# Design review: a minibinder against a bacterial universal stress protein

The target was a universal stress protein from bacteria.

Target sequence: MTLQYKRILVAIDGSKEADWAFKKSLEIAKRNEAALNLIYVVDTRSYSAMTKSVPDPEDRIFDHGKELLNNYKKDALASGISSVHVYAVPGSPEKVISRDYAKRLDIDLIVCGAQGLNAVEQYILGSVSQHIVSSSPCDVLVVRREQKTEE

Starting binder sequence: MSEEERALQELLAKADALGVAESKKPVIFEPASPAVRRAHEKLAKKLGVKNPLANFPELIRKIRQ

Backbone model:
């Protein structure tokens, strides 16, 4: 038993890659008896430009994030993780995760997916994941997309 | 114990904690410690592991053989 990590932060955004990162974080949390922290960052500045054309958009965006997080929390508790916390937070994902919440929660491992809007062919890291990797105060594990042999 | 040896032992302990040797999925590990990061990169180069940050499981399995 190697108890290296105590507080894990998982970046959640509803993507398949984030789902894979979450599943890997469950394995790690069990292995280390670590607390699991799930964060969904709502980029309200980006949505602000979009939300001027949609009624009550801020509540709808946060409700979606809270629902997603609560579903993951249920899965984590059912899996046997005893300490699970969720955070739906406004801001820029790359800054909020690595510069704010990792420090605030004294995180020792960030787990994220490799997804991104504009992945470079040589890299499978998205802009958020790349920024987290480059600016994190703690260890980072990125779970990459891979070809499944599953039919 | 030299700095390099300590950094390697730290890398191996973290790999064990992360379950990397058992992982079939590709993961990238970015240690916060510059010494551990340097040890990881140097060892991957010596063992011929391409894209060492992206092929951490392969690197760990080669070390443990």
């Amino acid at each position: 038993m190697t108890l290296q990590y105590k507080r894990i932060l998982v970046a959640i955004d509803g993507s398949k890659e984030a789902d894979w990162a979450f599943k890997k974080s469950l394995e790690i949390a069990k292995r280390n008896e670590a607390a699991l922290n799930l964060i969904y960052v709502v980029d309200t500045r980006s949505y602000s430009a979009m939300t001027k054309s949609v009624p009550d958009p801020e509540d709808r965006i946060f409700d979606h994030g809270k629902e997603l997080l609560n579903n993951y929390k249920k899965d984590a508790l059912a899996s046997g993780i005893s300490s699970v916390h969720v955070y739906a937070v406004p801001g820029s994902p790359e800054k909020v995760i690595s510069r704010d919440y990792a420090k605030r929660l004294d995180i020792d491992l960030i787990v994220c997916g490799a997804q991104g809007l504009n992945a470079v062919e040589q890299y499978i890291l998205g802009s958020v994941s790349q920024h987290i990797v480059s600016s994190s105060p703690c260890d980072v594990l990125v779970v990459r997309r891979e070809q499944k042999t599953e039919e | 114990m030299s700095e390099e040896e300590r950094a390697l032992q730290e890398l191996l302990a973290k790999a064990d904690a992360l379950g990397v040797a058992e992982s079939k999925k590709p993961v990238i590990f970015e240690p916060a410690s510059p010494a551990v990061r340097r040890a990881h990169e140097k060892l991957a180069k010596k063992l011929g592991v391409k894209n060492p940050l992206a092929n951490f499981p392969e690197l760990i399995r080669k070390i443990r053989q």

All structures were generated by a model, and all effects on binding were predicted from them, not measured.

## Step 1: P to G at position 26

Changing P to G at position 26 left predicted binding about level with the starting design, which remained the reference, the best design so far. Glycine kept this loop's backbone hydrogen bond with target R144 but lost proline's packing against R144 and E146. Binder I28 also lost R144, while binder K25 picked up E146, perhaps compensating.

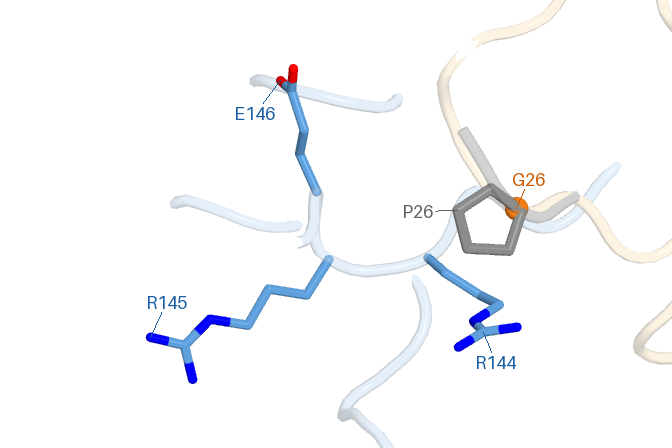
P to G at position 26 beside target R144, R145 and E146, with the old side chain gray, the new orange and target residues blue. These views use one predicted model apiece and draw its polar contacts as dashes; only those that persist from model to model count as bonds in the text.

## Step 2: V to N at position 27, A to L at position 32

For V to N at position 27 with A to L at position 32, the model expected binding to fall sharply. It could not place the variant reliably. In the reference, strand residue V27 lay against target L141 and V143, and loop residue A32 against target C138. A polar amide may have suited the hydrophobic patch poorly, or leucine may have been too large.

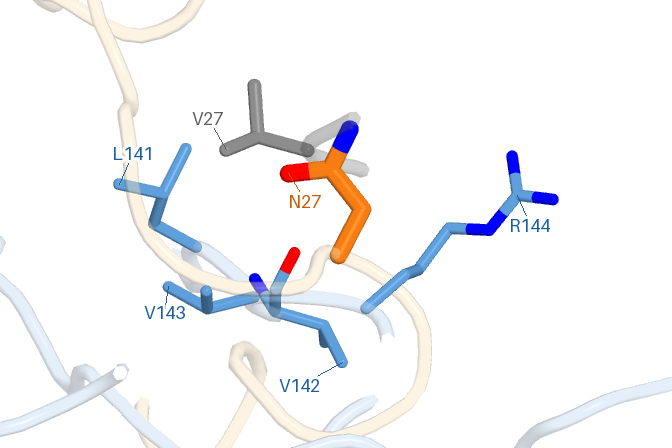
V to N at position 27, overlaid on the earlier pose, beside target L141, V142, V143 and R144.

## Step 3: F to M at position 29

The predicted consequence of F to M at position 29 was weakened binding. Both side chains reached from the strand to target D139 and L141, and binder K25 even gained a salt bridge with target E146. These contacts did not explain the loss; possibly a flat, rigid ring fitted better than a flexible chain.

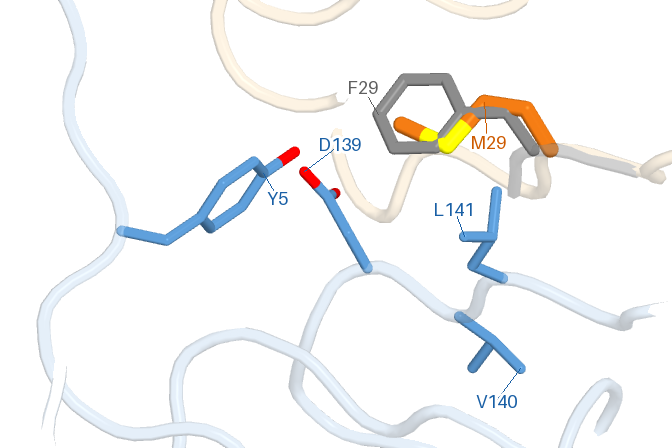
F to M at position 29, with target Y5, D139, V140 and L141.

## Step 4: I to F at position 28, E to D at position 30

With I to F at position 28 and E to D at position 30, predicted binding moved steeply downward. F28 touched target V133 and V142 but lacked isoleucine's backbone hydrogen bond with V142. The shorter D30 lost both the packing against target V133 and the backbone bond with V140, and binder V27 came off target V143. Together, the changes probably loosened the pairing between binder and target strands.

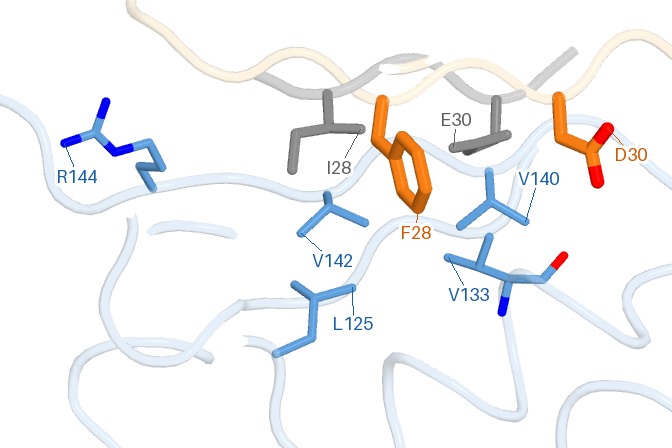
I to F at position 28 and E to D at position 30, near target V133, V140 and V142.

## Step 5: P to Y at position 26, E to K at position 30

For P to Y at position 26 with E to K at position 30, the model expected binding to hold. Tyrosine only grazed the target, giving up proline's packing and backbone bond with R144. Lysine kept glutamate's contacts with target V133 and V140 and added a hydrogen bond to the V133 backbone. Position 30 apparently needed no negative charge, although opposing effects could have cancelled.

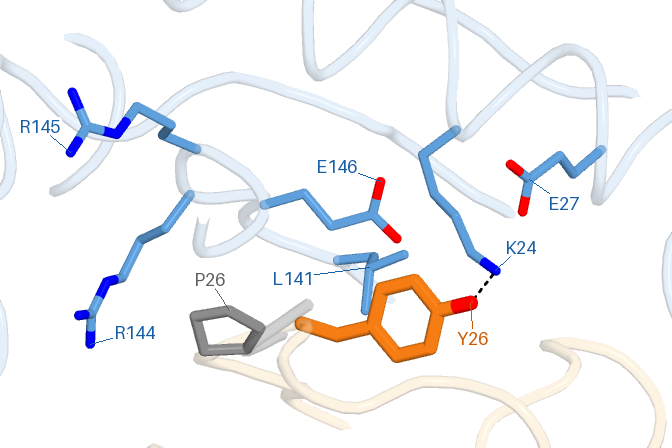
P to Y at position 26, near target R144, R145 and E146.

## Step 6: I to W at position 28

The modelled consequence of I to W at position 28 was preserved binding. Tryptophan retained the packing and backbone bond with target V142 and leaned on Y123 in place of R144. Elsewhere, binder D16 lost its salt bridge with target R31. There seemed to be room for a large ring while the strands stayed paired.

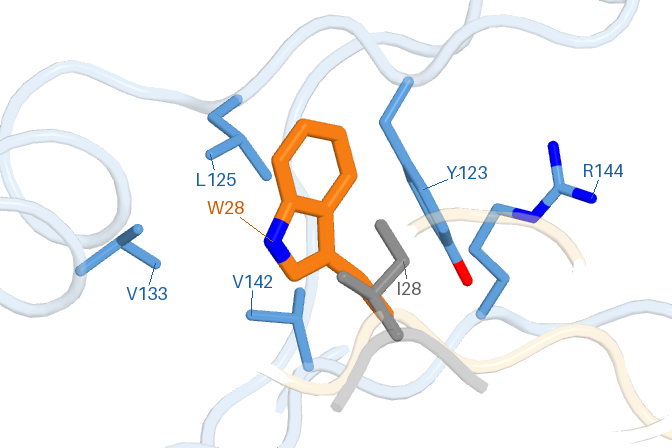
I to W at position 28, near target Y123, V142 and R144.

## Step 7: E to Q at position 30

Changing E to Q at position 30 moved predicted binding in neither direction. Neutral glutamine kept the packing against target V133 and the backbone bond with V140, again suggesting that charge mattered little here. New contacts from binder A13 to target Q4 and binder N51 to target Y123 brought no evident benefit.

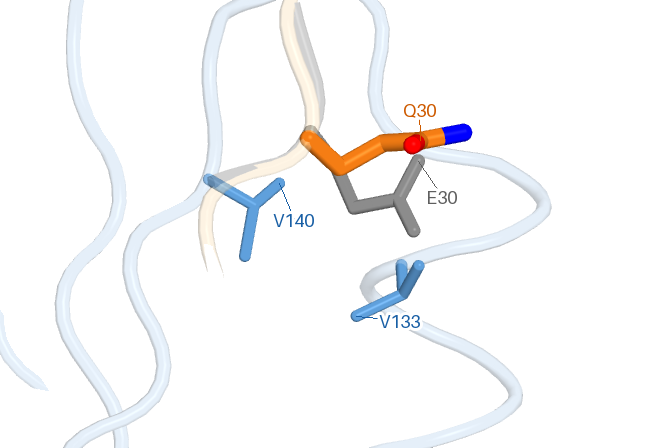
E to Q at position 30, with target V133 and V140.

## Step 8: F to H at position 29, A to V at position 32

For F to H at position 29 with A to V at position 32, the model expected binding to fall. Valine preserved alanine's contacts with target C138 and D139, but the smaller, more polar histidine merely brushed D139 and L141, where phenylalanine had packed. That made position 29 the likelier cause, though neither change was tested alone.

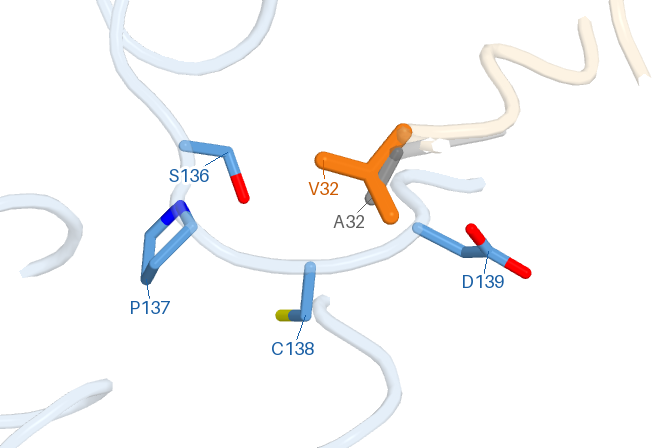
A to V at position 32, near target P137, C138 and D139.

## Step 9: D to E at position 16, A to K at position 17

Together, D to E at position 16 and A to K at position 17 preserved predicted binding. In the binder's first helix, E16 kept the salt bridge and backbone hydrogen bond to target R31. K17 kept alanine's contacts with target Q4, Y5 and N32 and added packing against N32. Both sites appeared to accept longer side chains without profiting from them.

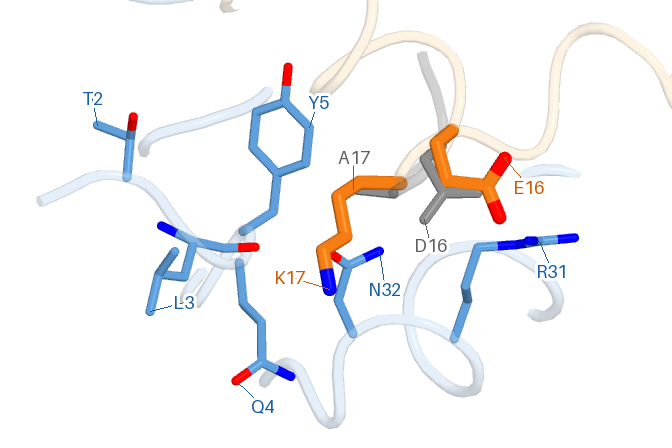
D to E at position 16 and A to K at position 17, near target Q4, Y5, R31 and N32.

## Step 10: I to Q at position 28

With I to Q at position 28, predicted binding moved upward, and this variant became the reference. Glutamine kept the backbone bond and packing with target V142, and hydrogen-bonded to R144 where isoleucine had only rested against it. An amide can accept a hydrogen bond from arginine, which plausibly explained the gain. Binder E30 also gained packing against target V140, and binder N51 against target Y123.

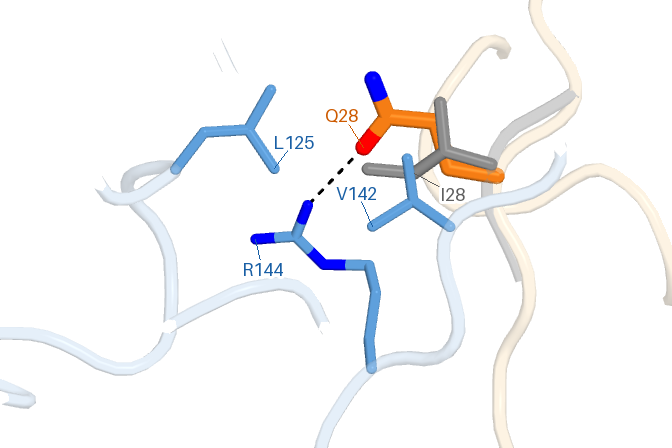
I to Q at position 28, with target L125, V142 and R144.

## Step 11: K to E at position 25, E to Q at position 30

For K to E at position 25 with E to Q at position 30, the model expected binding to hold, and neither was kept. Loop residue 25 lost its packing against target W20 and V143, and binder L18 and G19 lost backbone hydrogen bonds to target K24. Q30 stayed paired with target V140. The contacts left it unclear why the losses cost so little.

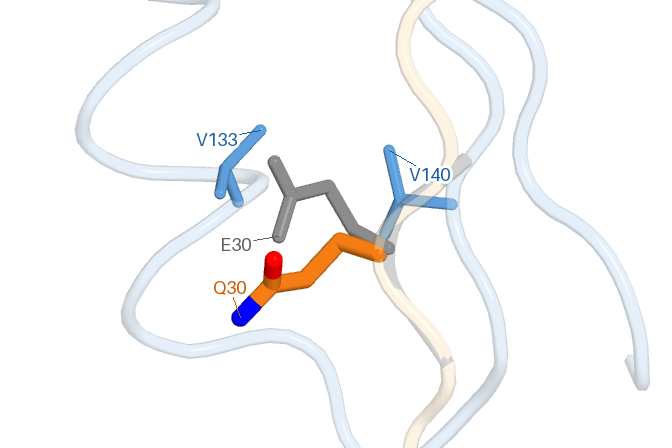
E to Q at position 30, beside target V133 and V140.

## Step 12: K to H at position 14, N to I at position 51

The predicted consequence of K to H at position 14 with N to I at position 51 was greatly weakened binding. No dependable bound arrangement emerged. Helix residue K14 had formed a salt bridge with target D139, which a shorter, mostly neutral histidine would struggle to replace. Loop residue N51 had touched target Y123, and its replacement may also have contributed.

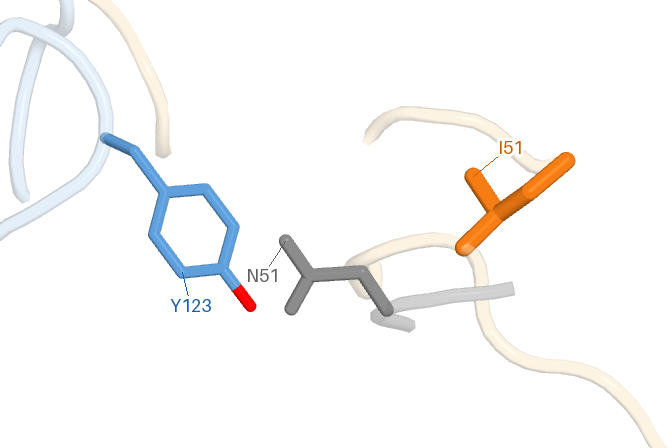
N to I at position 51, overlaid on the earlier pose, beside target Y123.

## Step 13: Q to F at position 28, F to K at position 29

Changing Q to F at position 28 and F to K at position 29 sent predicted binding far downward. The binder's placement was uncertain. Phenylalanine could not reproduce glutamine's hydrogen bond to target R144, and lysine replaced the ring beside target L141 with a charged chain. Either could have unsettled the strand.

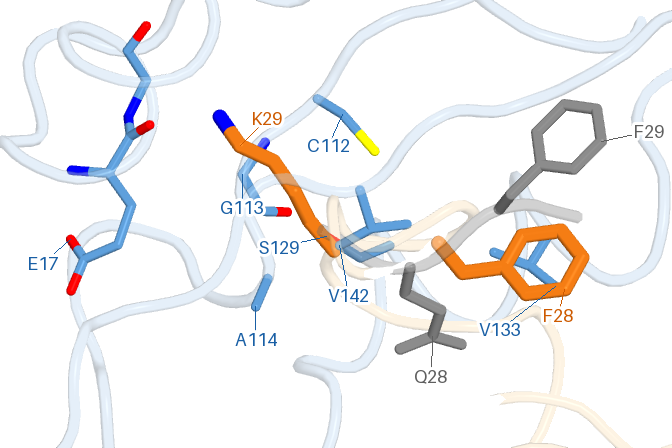
Q to F at position 28 and F to K at position 29, overlaid on the earlier pose, with target residues including V133 and V142.

## Step 14: Q to E at position 9, L to Y at position 47

For Q to E at position 9 with L to Y at position 47, the model expected binding to rise, and both joined Q28 in the reference. These positions, in the first and second helices, made no steady target contact before or after, and binder N51 lost its contact with target Y123. The interface offered no explanation; an effect on the binder's own fold was possible.

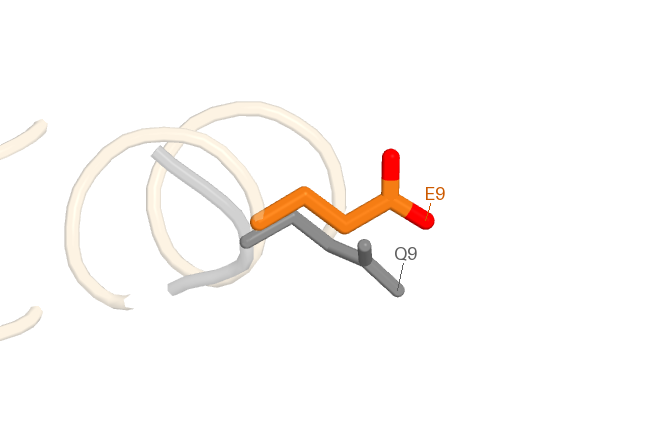
Q to E at position 9, with no target residue near enough to draw.

## Step 15: A to V at position 39, N to D at position 51

The computed consequence of A to V at position 39 with N to D at position 51 was much weaker binding. Position 51, previously free of the target, gained a salt bridge with R144. However, binder Q28 lost its hydrogen bond to that arginine, and binder V27 and A17 came off target V143 and T2, respectively. Aspartate may have diverted R144, or the branched V39, which made no steady target contact, may have strained the second helix.

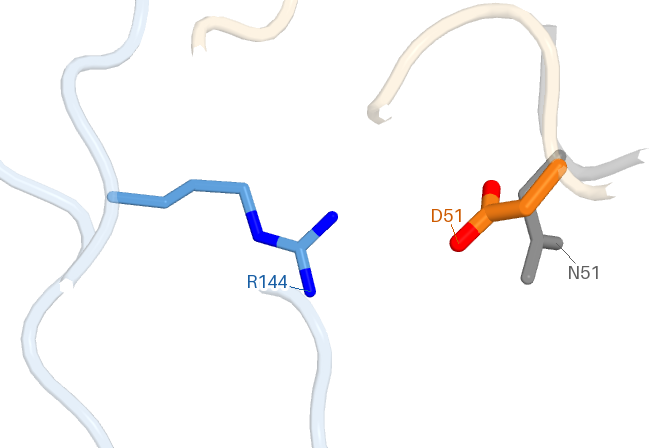
N to D at position 51, with target R144.

## Step 16: K to T at position 14, G to L at position 19

With K to T at position 14 and G to L at position 19, predicted binding dropped steeply. The model found no trustworthy pose. Threonine could not supply lysine's salt bridge with target D139, echoing step 12. G19 had only skimmed target K24 and R31, but its loop may have needed glycine's flexibility, so the cause remained unresolved.

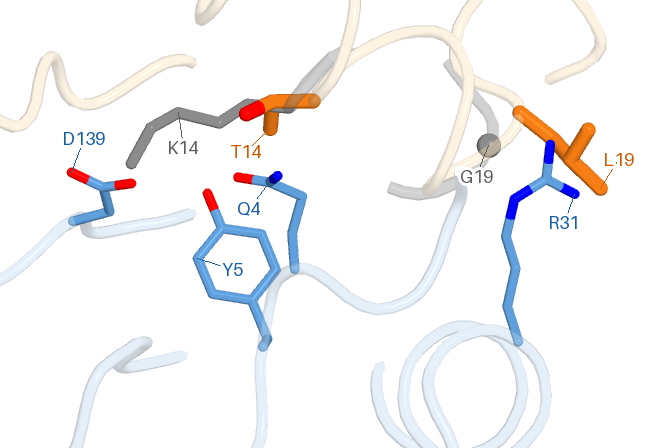
K to T at position 14 and G to L at position 19, overlaid on the earlier pose, near target Y5, R31 and D139.

## Step 17: N to D at position 51, P to N at position 57

For N to D at position 51 with P to N at position 57, the model expected binding to rise, and both changes were kept. Neither loop position 51 nor position 57 in the third helix held a steady target contact before or after, so the effect was probably indirect. Binder S23 gained a hydrogen bond to target K24, and binder K25 settled against target V143 and E146, while binder V27 and E30 lost packing against V143 and V140, respectively. D51 did not bridge to R144 here, suggesting that aspartate alone did not account for step 15.

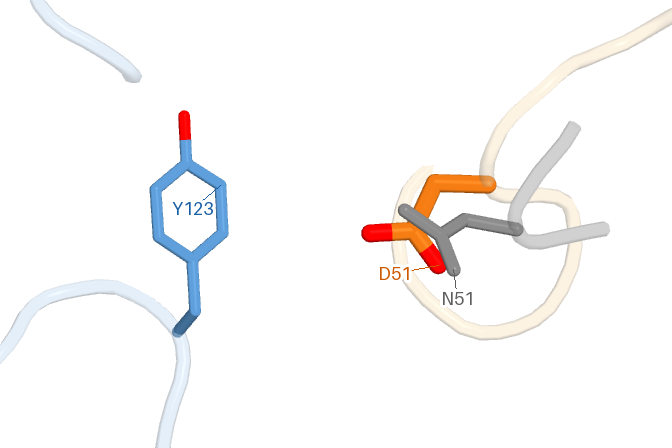
N to D at position 51, with target Y123.

## The final design and what the target favored

The best design came from step 17 and was predicted to bind far better than the start, with a confidently modelled interface. It carried Q to E at position 9, I to Q at position 28, L to Y at position 47, N to D at position 51 and P to N at position 57.

Final binder sequence: MSEEERALEELLAKADALGVAESKKPVQFEPASPAVRRAHEKLAKKYGVKDPLANFNELIRKIRQ

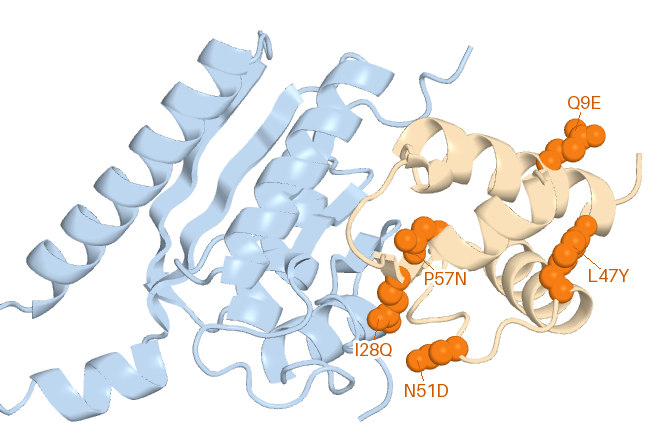
The final complex, with the target pale blue, the binder pale orange and side chains that differ from the start as orange spheres.

The predictions favored a binder strand paired with the target's, with binder positions 26, 28 and 30 making backbone hydrogen bonds to target R144, V142 and V140. Glutamine did best at position 28, where it reached R144, and was the only change to improve predicted binding on its own. Position 29 favored phenylalanine against target L141. Position 30 accepted long side chains of either charge or none, and position 26 was tolerant.

On the first helix, the favored designs kept K14 for target D139 and an acidic residue at position 16 for target R31. Binder L18, never varied, sat among target Y5, I28, L109 and L141. The gains at positions 9, 47, 51 and 57 came in pairs and without direct contacts, so they gave no side-chain rule.

The predictions argued against methionine at position 29 and against loosening the strand pairing at positions 28 and 30. Less certainly, because these changes came with others, they disfavored losing K14 or G19, polar residues at positions 27 and 29, a short aspartate at 30, leucine at 32 and valine at 39.